# A helical minibinder against glutamyl-tRNA amidotransferase

The starting design was an 88-residue minibinder that laid its third and fourth helices against helices and a loop of glutamyl-tRNA amidotransferase from a Myxococcales bacterium. All structures and effects on binding described here came from computation, not experiment.

Target sequence, possibly a single domain: MRKQLAQTQRSKMMAIQDDLNTKMKAAMKARDKQMLGLIRMLKSKMGERTIGSGFTGDVNDALWLEVMEKYCKSQKKALAQFEEIDRPEAQEHVDQIKWELETVGAWLPKKADEATMRQWVDDAVAGLGGPTAHFGAVMGAVMKAHKAEVDPGLVRRLVEQALSN

Starting binder: SDEDEDELLEELEEFLEKEGMDKREIRKLMKMLKSKKAKSYKEVRKAFVEFIRKVLKKIEGDPDKKFQAYEFVIRVFEFLRERRRARR

Structure prediction before any mutation:
């Protein structure tokens, strides 16, 4: 870490990167190959994201969350595939992926439960004209207010349900 | 700091030379990264991204080198972001 006081006084926008760097140094000292491998993978995914066609943004916490969430989605899909394989070597992959999801999850904001998301959808519908509210406007309102806390697919389903009556 | 910035750029230059990139192009890139004059953030970033894509294509079959390249990408973007903020 370049300057501890500067990090504390600077934007929260870099807290994830600083924590990853701190954890990488600790893992190197402890010779923790598992943690090192995960952090190297996450940094590689970030690098790929930043040099991708059309990307013009900055590396910040929001981008780290995007990269981490995408990685976790990919790993959840892989987990489901390995759990269907009835062979001992598949269990090693299952265990590794479960550990990765738990470890990366510590950086991710906790998602609201379905009941909370339903309440946010109901509030948005009520604020935009009740059952006659436009789907896109309701989605937009929920995502504007709660994007980091929601599963967009679940929110879409809840909005569809709320507007179908 | 200036010392950390100099170390980053020195490490990057060594990496690019070791991977066999054209020395004239490396020198051009390093000059752009080291300059504190009013070149736009977007122009310097674009030049760096175009250069590093060539490096990544050249080292495509080597996971450790690819990680090193991506680590430099992250560090250089942080360096450029810090410079942009200091100019304001």

Along binder helix 4, Phe67, Tyr70, Val73, Ile74 and Phe77 formed a largely nonpolar stripe, while Asp64, Glu71 and Arg84 made salt bridges with target Arg40, Lys43 and Asp58, respectively. From helix 3, Arg45 reached the target loop, and Val49 and Arg53 met target Ile51. Each variant was made from and compared with the reference, the best design up to that point. Mutated positions always belong to the binder.

## 1. Positions 4, 45 and 70

With serine in place of Asp4, tyrosine in place of Arg45 and arginine in place of Tyr70, the binder was predicted to bind far less avidly than the reference. Arg45 had hydrogen-bonded to the backbone of target Phe55, Thr56 and Gly57, and Tyr70 had covered target Ser44, Gly47 and Glu48. The variant could not be placed reliably. Since Asp4 had no lasting contact, the other two mutations were likelier causes.

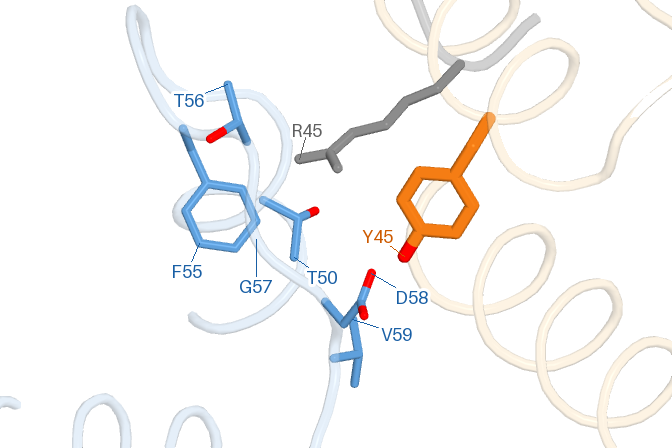
Tyrosine (orange) in place of Arg45 (gray), overlaid on the reference pose, with target Phe55, Thr56 and Gly57 (blue). Dashes in these pictures mark polar contacts in a single prediction; the text counts only contacts that most of the models share.

## 2. Positions 41 and 53

When phenylalanine was introduced in place of Tyr41 and alanine in place of Arg53, the computed verdict was severe impairment. Tyr41 had only grazed target Gly57 and Asp58, whereas Arg53 had hydrogen-bonded to the backbone of target Ile51. No dependable pose emerged, perhaps because alanine's side chain cannot supply that bond.

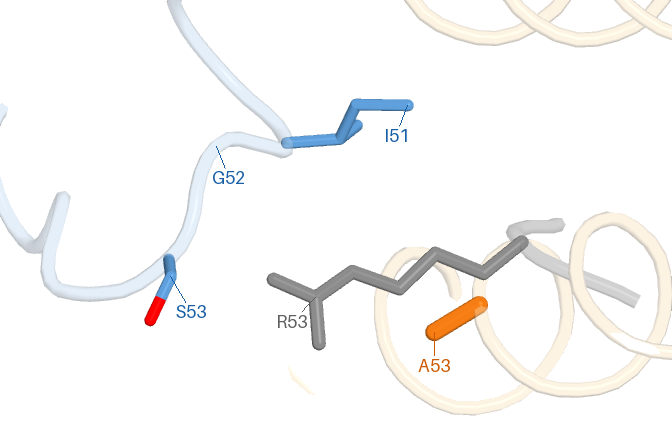
Alanine in place of Arg53, overlaid on the reference pose near target Ile51, Gly52 and Ser53.

## 3. Positions 74, 77 and 78

The variant with serine in place of both Ile74 and Phe77 and lysine in place of Glu78 was compared with the reference, and its predicted binding was far worse. Ile74 had rested against target Lys43 and Met46, Phe77 against target Thr50, and Glu78 had hydrogen-bonded to target Gln17. The new arrangement was uncertain, but two small polar residues plausibly removed much of the nonpolar stripe.

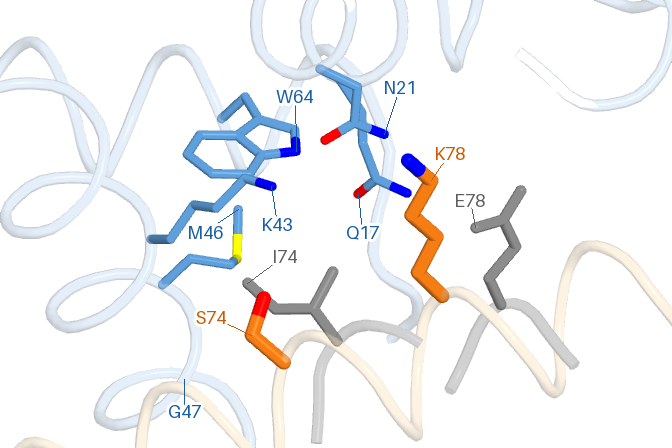
Serine in place of Ile74 and lysine in place of Glu78, overlaid on the reference pose near target Gln17, Lys43 and Met46.

## 4. Positions 67, 81 and 85

Once isoleucine stood in place of Phe67, leucine in place of Arg81 and lysine in place of Arg85, the modelled interaction was badly undermined. Phe67 had nestled against target Met24, Arg40 and Lys43, whose long carbon chains suit an aromatic ring. Arg81 had touched target Asp58, and Arg85 had sat near the like charge of target Arg10, a positive charge that lysine retained. Without a trustworthy pose, the effects could not be separated.

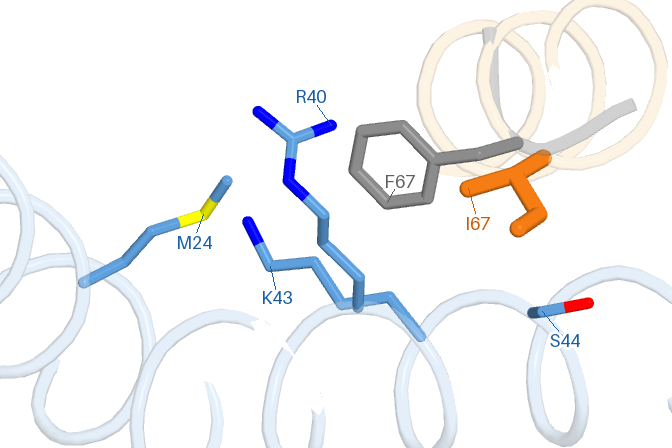
Isoleucine in place of Phe67, with target Met24, Arg40 and Lys43.

## 5. Positions 45 and 82

With histidine in place of Arg45 and aspartate in place of Glu82, the binder was expected to bind less avidly than the reference. His45 kept none of arginine's contacts with target Phe55, Thr56 and Gly57, suggesting that it was too short to reach the loop. Position 82 had no steady partner before or after.

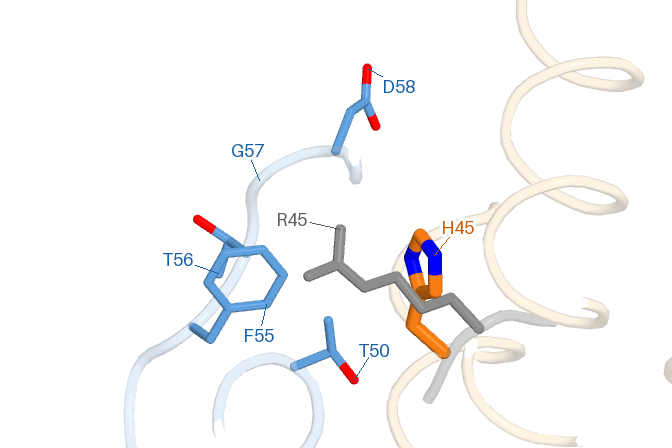
Histidine in place of Arg45, with target Phe55, Thr56 and Gly57.

## 6. Positions 64 and 67

When asparagine was introduced in place of both Asp64 and Phe67, the prediction was impaired binding. Neutral Asn64 lost the salt bridge to target Arg40, and Asn67 exchanged the ring's broad packing for contact with target Ser44, including a hydrogen bond. Elsewhere, binder Glu71 paired with target Arg40 and binder Tyr70 reached target Ile51, while binder Arg45 lost much of its hold on the loop. The gains apparently did not cover the losses.

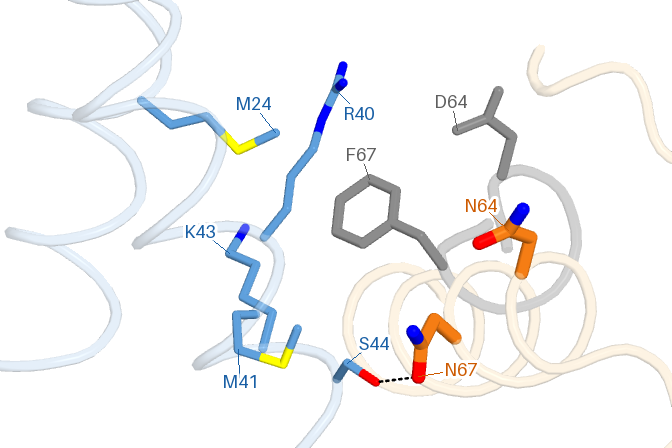
Asparagine in place of Asp64 and Phe67, with target Met24, Arg40 and Ser44.

## 7. Positions 1, 5 and 73

The variant with glycine in place of Ser1, isoleucine in place of Glu5 and alanine in place of Val73 was judged far worse than the reference in predicted binding. Of the original residues, only Val73 had a steady contact, with target Ile51. Alanine may have left a gap in that hydrophobic pairing, although no reliable pose was available to show it.

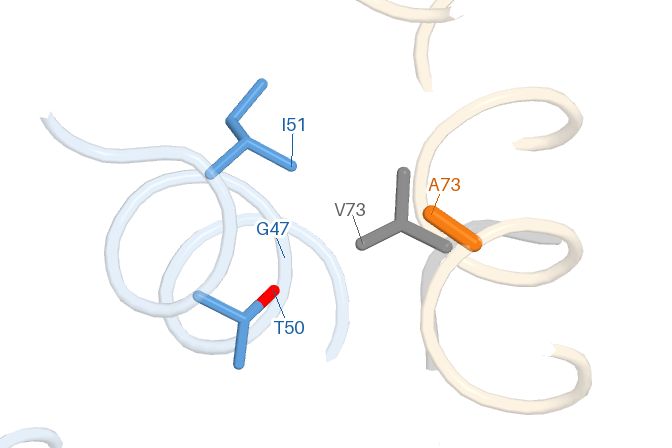
Alanine in place of Val73, with target Gly47, Thr50 and Ile51.

## 8. Positions 45, 70 and 81

Once asparagine stood in place of Arg45, lysine in place of Tyr70 and alanine in place of Arg81, the computed interaction was greatly weakened. The original residues had engaged the target's loop backbone, its helix around Gly47 and its Asp58, respectively. Glycine leaves a shallow surface that a flat ring can cover, and flexible lysine may have suited it poorly. With the new placement uncertain, any of the mutations could have contributed.

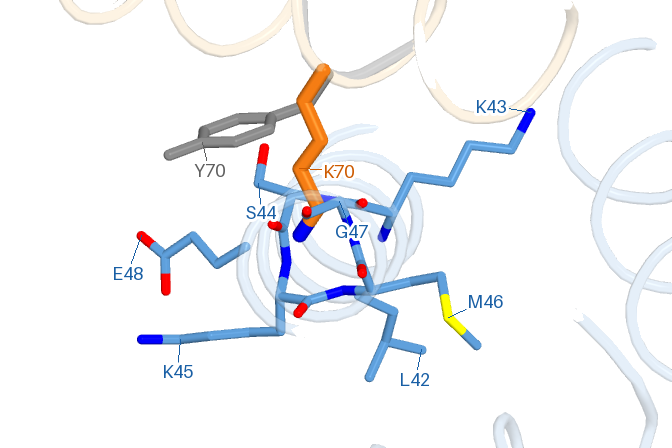
Lysine in place of Tyr70, overlaid on the reference pose near target Ser44, Gly47 and Glu48.

## 9. Positions 1, 64 and 70

When tryptophan was introduced in place of Ser1, serine in place of Asp64 and aspartate in place of Tyr70, the predicted impairment was large. No convincing complex was obtained. Ser1 had lacked a steady contact, but Ser64 could not reproduce the salt bridge to target Arg40, and Asp70 would have put negative charge near target Glu48, where the ring had lain.

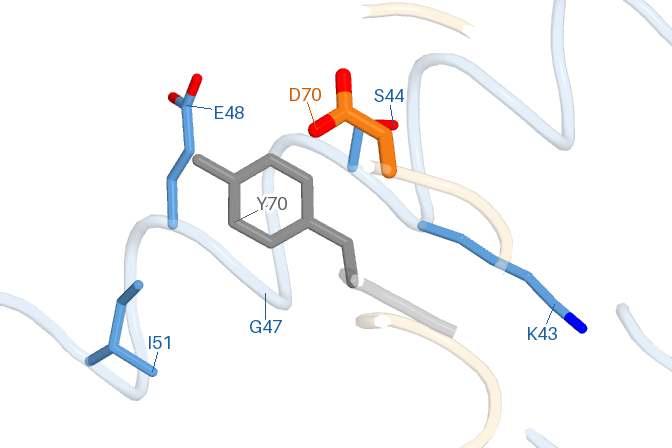
Aspartate in place of Tyr70, overlaid on the reference pose near target Ser44, Gly47 and Glu48.

## 10. Positions 45, 53 and 74

The variant with methionine in place of Arg45, valine in place of Arg53 and tryptophan in place of Ile74 had far worse computed binding than the reference. Its position on the target was unresolved. Neither arginine replacement could offer a side-chain hydrogen bond to the target backbone, and tryptophan may have crowded isoleucine's space beside target Lys43 and Met46.

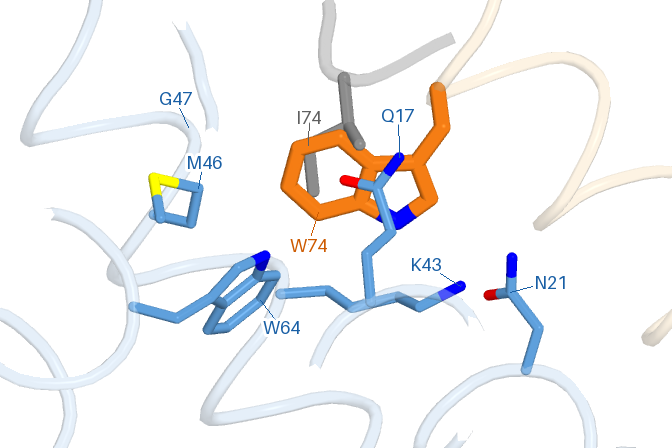
Tryptophan in place of Ile74, with target Lys43, Met46 and Trp64.

## 11. Positions 67 and 82

Once aspartate stood in place of both Phe67 and Glu82, the modelled interaction was undermined. Asp67 merely brushed target Ser44, giving up the packing against target Met24, Arg40 and Lys43, while position 82 stayed out of contact. Binder Asp64 also lost its salt bridge, though binder Arg81 gained a hydrogen bond to the backbone of target Val59. Despite its positive charges, the patch facing position 67 seemed to prefer a ring to a short acid.

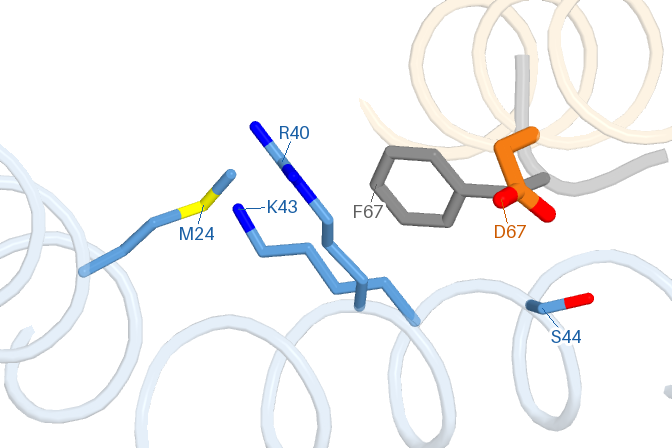
Aspartate in place of Phe67, with target Met24, Arg40, Lys43 and Ser44.

## 12. Positions 5 and 79

With glutamine in place of Glu5 and methionine in place of Phe79, the binder was predicted to bind more avidly than the reference, which was still the starting design. Neither position made a steady target contact before or after, so the contacts did not explain the gain. Both mutations were carried forward in the new reference.

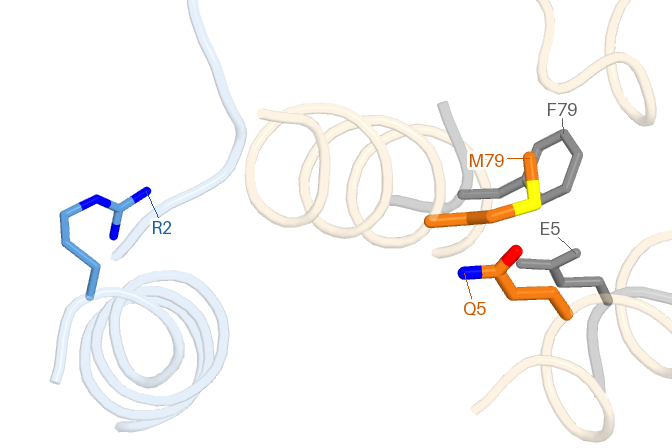
Glutamine in place of Glu5 and methionine in place of Phe79, with target Arg2.

## 13. Positions 4, 19 and 78

When glutamate was introduced in place of Asp4, asparagine in place of Glu19 and isoleucine in place of Glu78, the computed verdict was improved binding. In the reference, Glu78 had touched target Met14 and hydrogen-bonded to target Gln17. Ile78 gave up that bond but fitted against target Met14, Gln17 and Val59, a mostly nonpolar setting that plausibly favored a hydrophobic residue. Positions 4 and 19 remained without steady contacts, though a contribution from them could not be excluded. This variant became the reference.

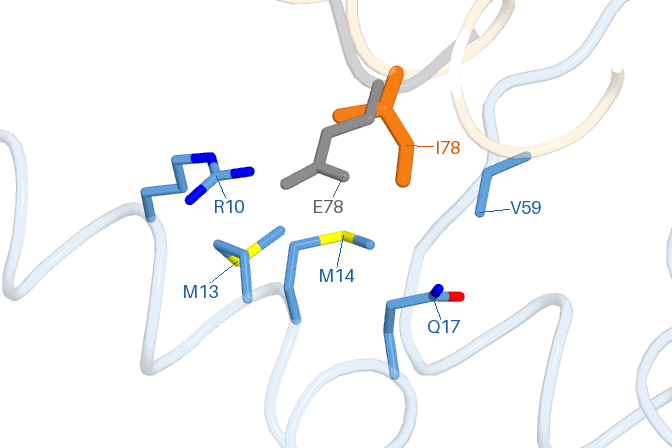
Isoleucine in place of Glu78, with target Met14, Gln17 and Val59.

## 14. Positions 70 and 78

The variant with leucine in place of Tyr70 and histidine in place of Ile78 was judged far worse than the new reference in predicted binding. Leu70 kept tyrosine's partners, but His78 only skimmed target Met14 and Gln17 and lost target Val59. That lost packing may have been responsible, as may leucine's smaller surface. A new salt bridge from binder Lys66 to target Glu48 and a hydrogen bond from binder Arg81 to the backbone of target Val59 did not compensate.

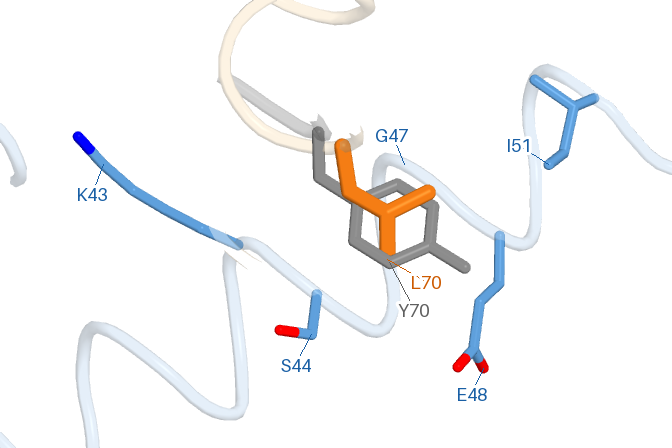
Leucine in place of Tyr70, with target Ser44, Gly47 and Glu48.

## 15. Positions 45, 67 and 77

Once glutamine stood in place of Arg45, arginine in place of Phe67 and glutamate in place of Phe77, the predicted interaction was severely undermined. In this reference, Arg45 had held target Thr56, and Phe77 had lain against target Thr50, Phe55 and Val59. No credible pose remained, possibly because Arg67 would have faced the like charges of target Arg40 and Lys43, and Glu77 a largely nonpolar patch.

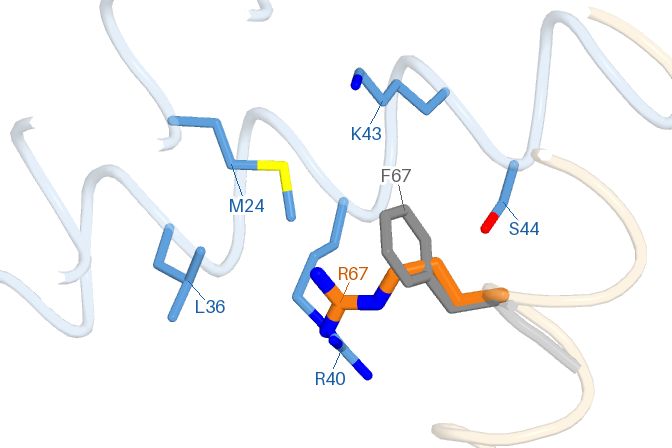
Arginine in place of Phe67, overlaid on the reference pose near target Met24, Arg40 and Lys43.

## 16. Positions 73 and 74

With threonine in place of both Val73 and Ile74, the modelled interaction was weakened. Thr73 still met target Ile51, but Thr74 touched target Val59 instead of Lys43 and Met46. Threonine is branched like both original residues, so the cost may have come from its polar hydroxyl and from reduced bulk at position 74.

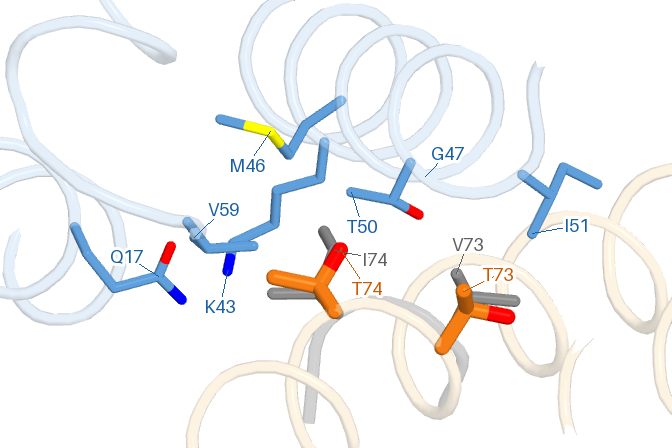
Threonine in place of Val73 and Ile74, with target Lys43, Met46, Ile51 and Val59.

## 17. Positions 77 and 84

The binder with arginine in place of Phe77 and leucine in place of Arg84 was expected to bind less avidly than the reference. Arg77 retained the ring's partners and added hydrogen bonds to the backbone of target Thr50 and Gly57. Leu84 lost the salt bridge to target Asp58, which binder Arg81 took up. Partly burying a charge at position 77 may have been costly, but the contacts alone did not settle the cause.

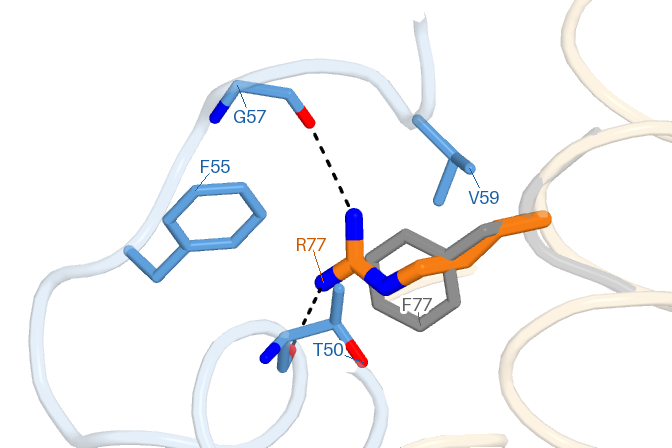
Arginine in place of Phe77, with target Thr50, Phe55, Gly57 and Val59.

## The final design and what the target favors

Variant 13 was the best overall, with a confidently modelled interface and far better predicted binding than the start. It carried glutamate in place of Asp4, glutamine in place of Glu5, asparagine in place of Glu19, isoleucine in place of Glu78 and methionine in place of Phe79.

Final binder: SDEEQDELLEELEEFLEKNGMDKREIRKLMKMLKSKKAKSYKEVRKAFVEFIRKVLKKIEGDPDKKFQAYEFVIRVFIMLRERRRARR

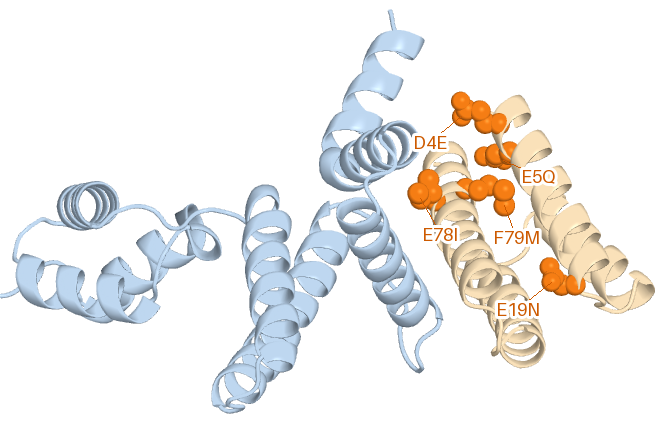
The final complex, with the target pale blue, the binder pale orange and side chains that differ from the start as orange spheres.

Because mutations always came in groups, preferences at single positions are inferences. The predictions favored a continuous hydrophobic face on binder helix 4. This meant aromatic rings at 67, 70 and 77, near target Met24, Gly47 and Phe55, respectively, and branched nonpolar residues at 73, 74 and 78, against target Ile51, Met46 and Met14. Around that face, they favored arginines at 45 and 53 to reach the target backbone, and an acid at 64 and a base at 84 to pair with target Arg40 and Asp58. Binder Val49 and Glu71 also made contacts but were never varied.

The predictions argued against shortening the arginines that reach the backbone and against putting small, polar or charged residues into the hydrophobic face, even where they added hydrogen bonds.